Fitting a minibinder to an ESAT-6-like protein

The helices of this ESAT-6-like protein from Actinomycetes present a long surface on which aliphatic and aromatic side chains lie among polar and charged ones. A binder must match that shape while paying for every polar group it takes out of water. All structures and effects described here come from computation, not from experiment.

The target sequence is: MSEILVTFSAIQGAEGDVAATSQNINGQLDDLKSYLAPMVSTWTGAASENYQAKQKQWDEAAAELNAILAQIGKALGDAGQEFQAAENSNASIWA

The starting minibinder, 64 residues forming two helices, is: MSKKELLKLLKKAYKFLSFAKDFDKEMIELARKAGAPEDKLEEPEKLVKEIKKLKKKIKKIILA

Each design is compared with the parent sequence, meaning the best one so far.

We begin with A34→W, at the end of the binder's first helix, where alanine rests against target M39. Here the mutation raises predicted binding. The tryptophan keeps M39, reaches target W43 and makes a backbone hydrogen bond to target Y35. Its broad ring probably covers nonpolar surface that a methyl group leaves exposed. W34 is carried forward.

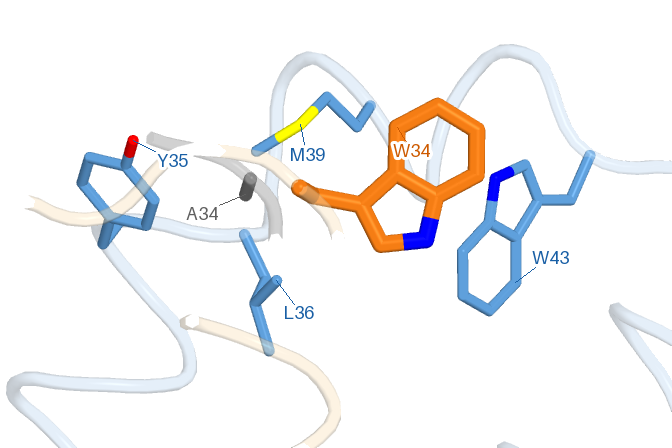
A34→W beside target Y35, L36, M39 and W43, with the old side chain gray, the new one orange and target residues blue. Each close-up shows one of several predicted models, with close polar atoms joined by dashes; the discussion ignores those that don't recur across predictions.

E43→G + L47→V changes the second helix, where E43 grazes target Q28 and L47 lies against target N24, I25 and Q28. The computed effect on binding is an improvement. Valine retains I25 and Q28, glycine stays peripheral, and binder E50 gains a hydrogen bond to N24. Smaller side chains may let the helix settle better, though neither mutation can be credited alone. Both join the parent sequence.

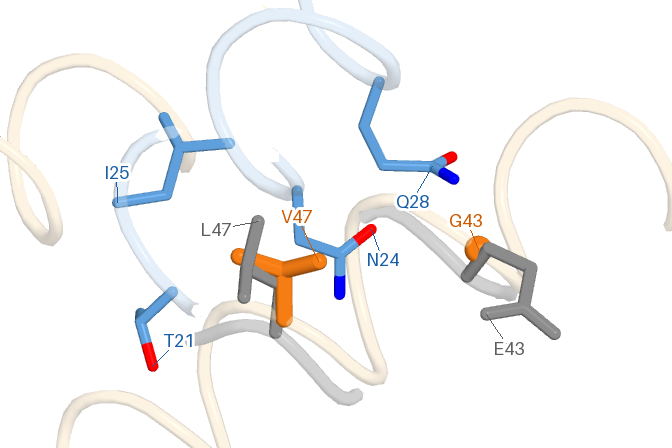
E43→G + L47→V with target T21, N24, I25 and Q28.

M27→N replaces a first-helix methionine that touches target L29 and L32. After this mutation, the binder is expected to show a large loss in affinity. Asparagine hydrogen-bonds to target Y51 but leaves both leucines, and the new bond apparently cannot repay the lost hydrophobic contact.

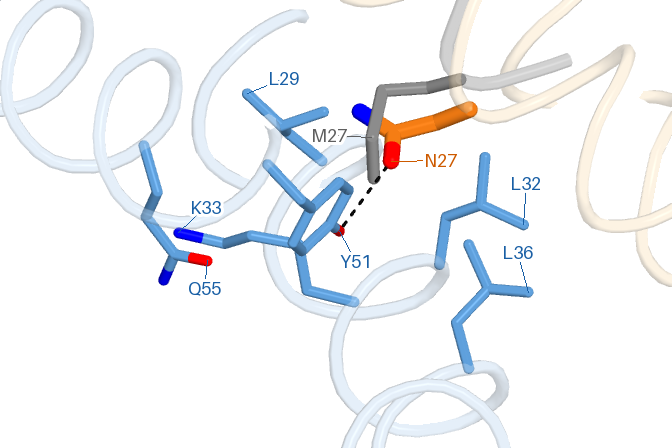
M27→N among target L29, L32, L36 and Y51.

K11→R alters a first-helix lysine with no stable partner on the target. When it is introduced, the modelled complex is about as tight as before. Arginine finds no partner either, consistent with a position outside the interface.

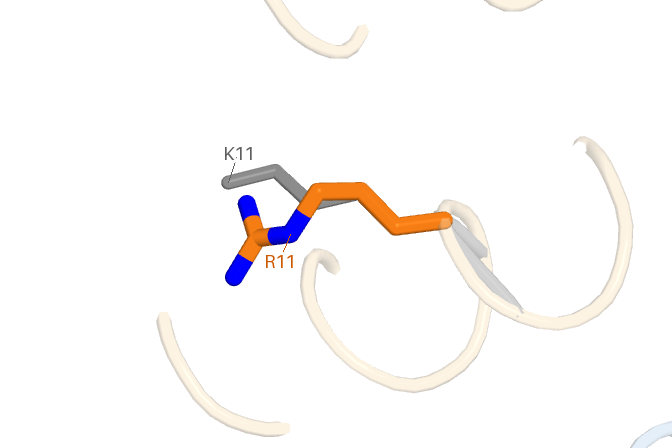
K11→R, with no target residue close enough to draw.

E26→L replaces a first-helix glutamate that forms a salt bridge with target K54. Here the mutation lowers predicted binding. Leucine meets target Y51 and neighboring contacts rearrange, but the charge pair seems worth more than the added packing.

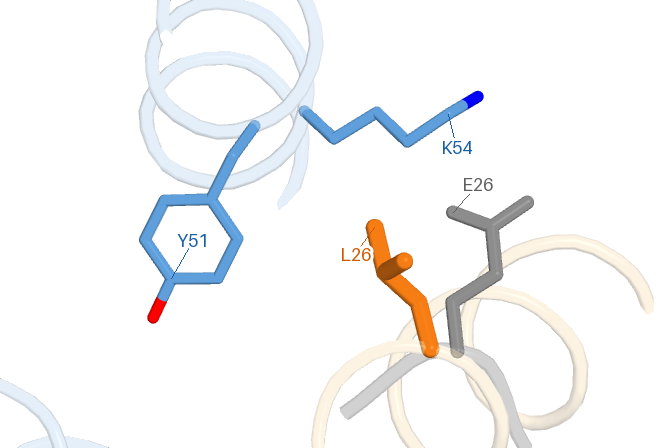
E26→L beside target Y51 and K54.

K3→E reverses a charge near the binder's N terminus, where lysine leans on target T7. The computed effect on binding is essentially neutral. Glutamate touches target T7 and F8, suggesting that the sign of the charge matters little here.

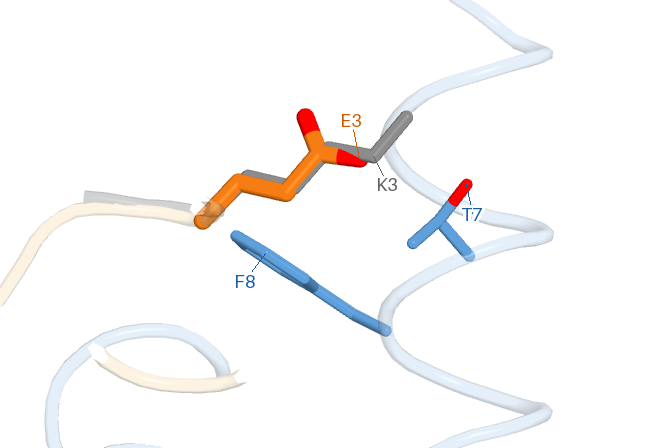
K3→E next to target T7 and F8.

F19→D exchanges a ring midway along the first helix, seated against target Q57, W58 and A61, for a carboxylate. The binder is then expected to lose much affinity relative to the parent sequence. Aspartate holds no lasting contact, probably being too short and too costly to dehydrate.

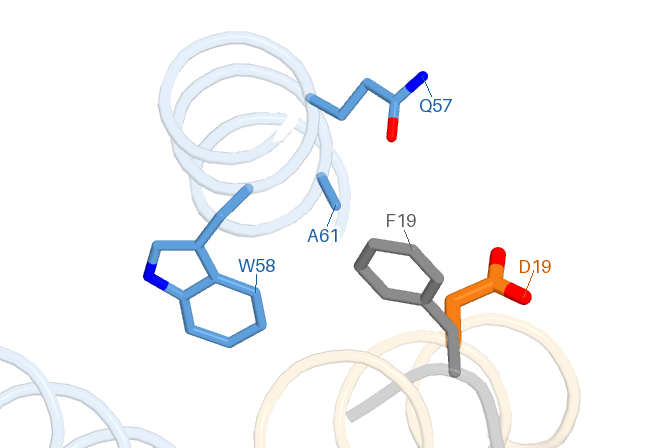
F19→D facing target Q57, W58 and A61.

F19→I puts a branched aliphatic side chain in place of the same ring. With it, the modelled complex is weaker, though the drop is smaller than with aspartate. Isoleucine reaches only target A61, and binder F16 slips off target W58. Hydrophobicity seems to supply part of what this position needs, and the ring's reach and flatness the rest.

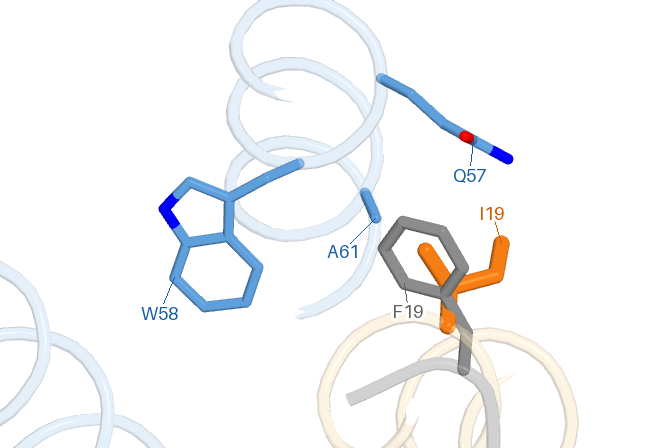
F19→I facing target Q57, W58 and A61.

One turn along, F23→E replaces a ring lodged among target L29, K54 and W58. Here predicted binding falls sharply. Glutamate keeps only W58 and forms no salt bridge with K54, so it likely leaves an unpaired charge in a largely nonpolar spot.

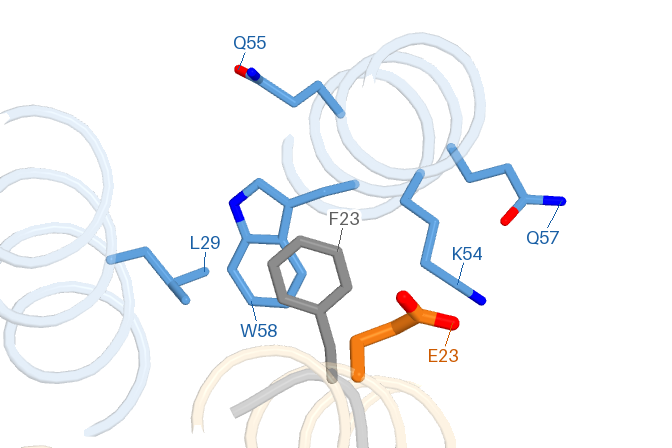
F23→E among target L29, K54 and W58.

G35→W + E50→Y changes a loop glycine whose backbone bonds to target Y35 and the second-helix glutamate that bonds to target N24. Judged against the parent sequence, the computed effect on binding is a reduction. Tryptophan keeps the backbone bond without adding packing, while tyrosine trades the N24 bond for contact with target T21. Either that trade or the loss of glycine's flexibility could be responsible.

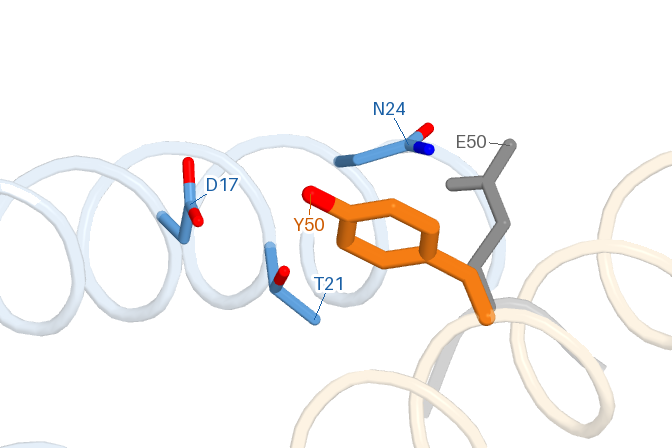
E50→Y near target D17, T21 and N24.

F16→Y adds a hydroxyl to a first-helix ring that nestles against target W58, A61, A62 and L65. After this mutation, the binder shows a large predicted loss in affinity. Tyrosine keeps A61 but shifts to target E64 and I68. The original hollow probably has neither room nor a partner for the hydroxyl.

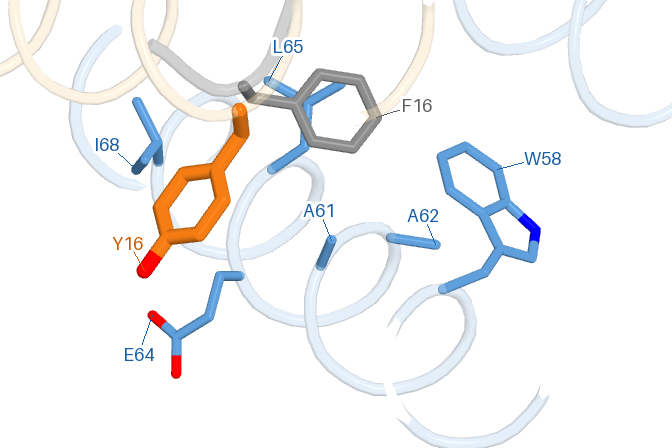
F16→Y with target W58, A61, A62, E64, L65 and I68.

L6→H + I28→V changes both ends of the first helix: L6 contacts target F8, I11, I72, A75 and L76, whereas I28 only brushes target L32. With both introduced, the modelled complex is hardly different in strength. Histidine keeps F8 and I11, gives up the others and hydrogen-bonds to target E15, while valine remains marginal. That bond and new packing by binder L10 and A13 may offset the losses. The parent sequence stands.

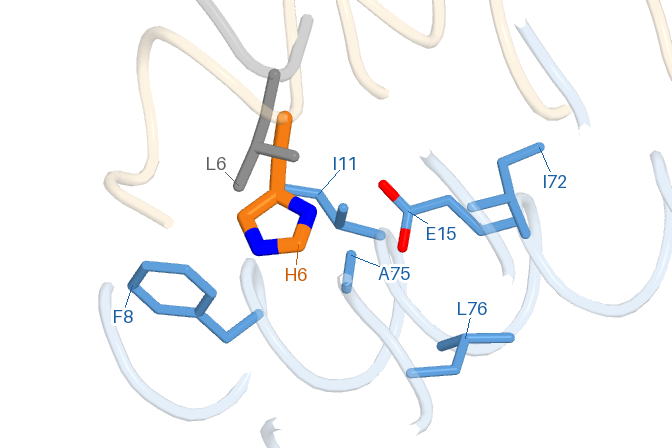
L6→H among target F8, I11, E15, I72, A75 and L76.

G43→T + P44→K falls early in the second helix, where glycine skims target Q28 and proline sits against target Q28 and L32. Here the pair greatly lowers predicted binding. Yet lysine keeps proline's partners and adds a backbone hydrogen bond to Q28 and a salt bridge to target D31, while threonine scarcely engages. The contacts do not explain the result.

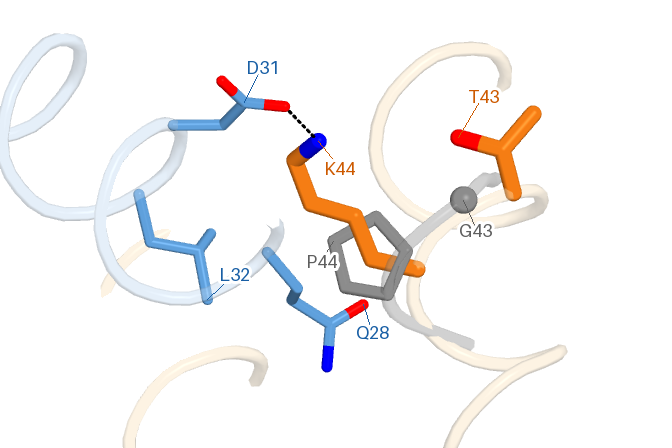
G43→T + P44→K beside target Q28, D31 and L32.

K57→L, late in the second helix, replaces a lysine paired with target D17. The computed effect on binding is a reduction. Leucine hardly reaches the aspartate and cannot complement its charge, so the missing salt bridge is the likely cost.

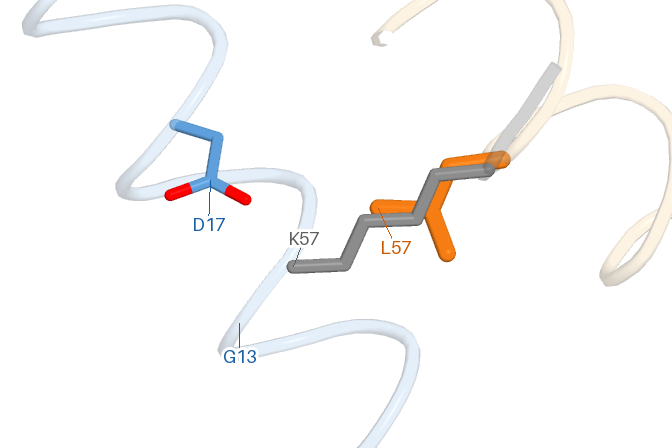
K57→L near target G13 and D17.

P44→S returns to the proline that contacts target Q28 and L32. Afterward, the binder is expected to roughly match the parent sequence in affinity. Serine exchanges that packing for a backbone hydrogen bond to Q28 and is not retained. Proline thus seems dispensable, which points to the incoming threonine or lysine as the trouble in G43→T + P44→K.

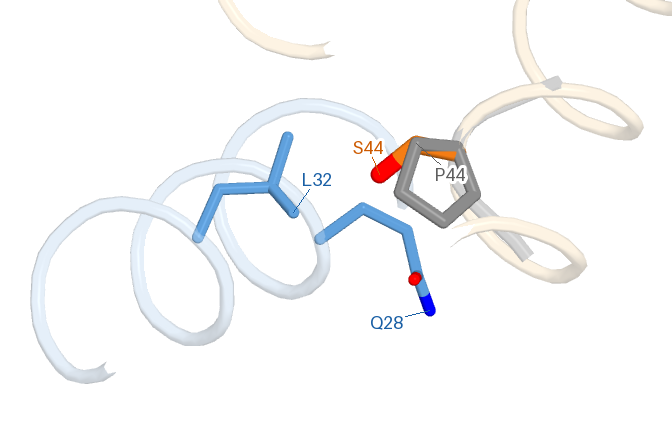
P44→S beside target Q28 and L32.

K12→I + V47→Y alters both helices, with K12 lying along target I68 and V47 against target I25 and Q28. When these are introduced, the modelled complex is much weaker. Isoleucine keeps I68, and tyrosine keeps valine's partners while adding a hydrogen bond to target N24, so the contacts offer no clear cause. Crowding at binder position 47 is plausible, but no design isolates it.

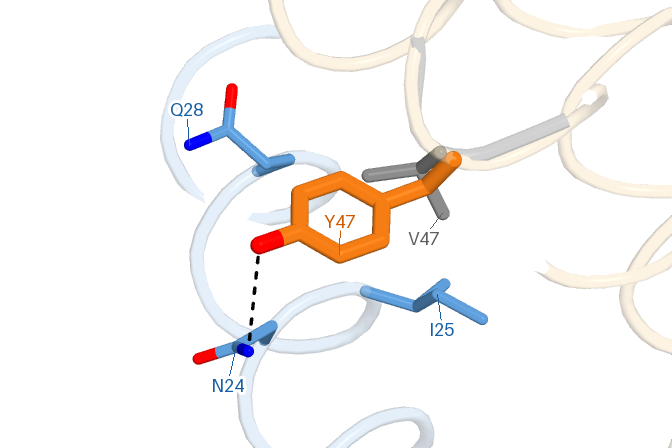
V47→Y against target N24, I25 and Q28.

D24→V replaces a first-helix aspartate at the very edge of contact with target L29 and L32. Here the mutation raises predicted binding, and it is kept. Valine settles onto L29, probably helping both by adding nonpolar contact and by removing a charge from beside the leucines.

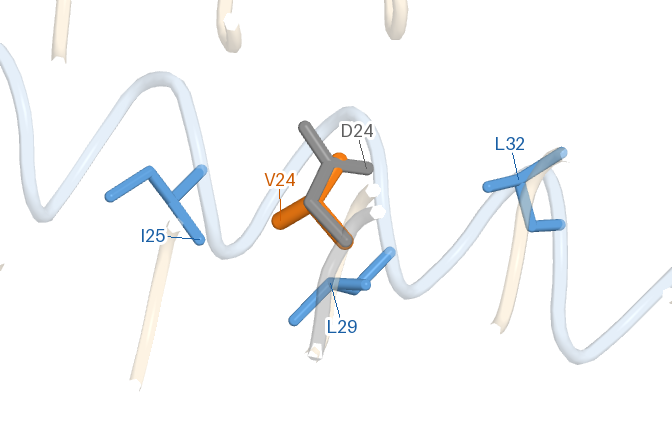
D24→V near target I25, L29 and L32.

The best design overall is A34→W + E43→G + L47→V + D24→V, which has a confidently modelled interface and is predicted to bind far better than the start. Its sequence is: MSKKELLKLLKKAYKFLSFAKDFVKEMIELARKWGAPEDKLEGPEKVVKEIKKLKKKIKKIILA

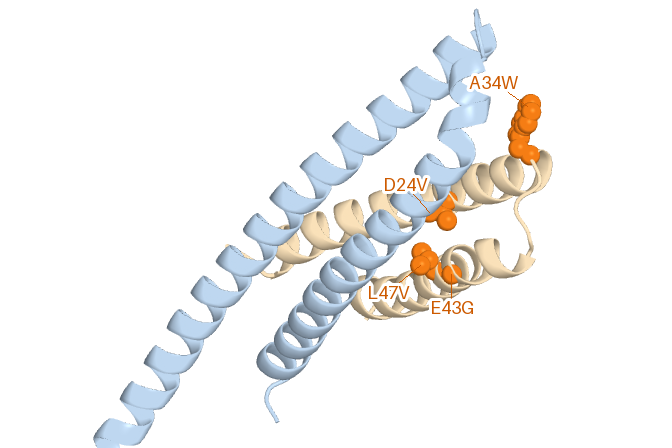
The final complex, with the target pale blue, the binder pale orange and side chains that differ from the start as orange spheres.

For this target, the predictions favor a continuous nonpolar face on the binder's first helix. Phenylalanines at 16, 19 and 23 gather around target W58, methionine at 27 and valine at 24 cover the patch around target L29, and tryptophan at 34 extends the face to target M39 and W43. Alongside it, they favor charge pairs: binder E26 with target K54, and binder K57 with target D17. On the second helix they prefer the compact combination of G43 and V47, although these were only changed in pairs. Binder positions 3, 11 and 44 each tolerate a substitution, and position 6 appears to accept a histidine that finds a polar partner.

The changes to avoid are polar or charged groups in the central nonpolar face, even a hydroxyl on binder F16, along with a smaller aliphatic side chain at 19, leucine in place of either salt bridge and, less certainly, added bulk where the second helix meets target N24 and Q28.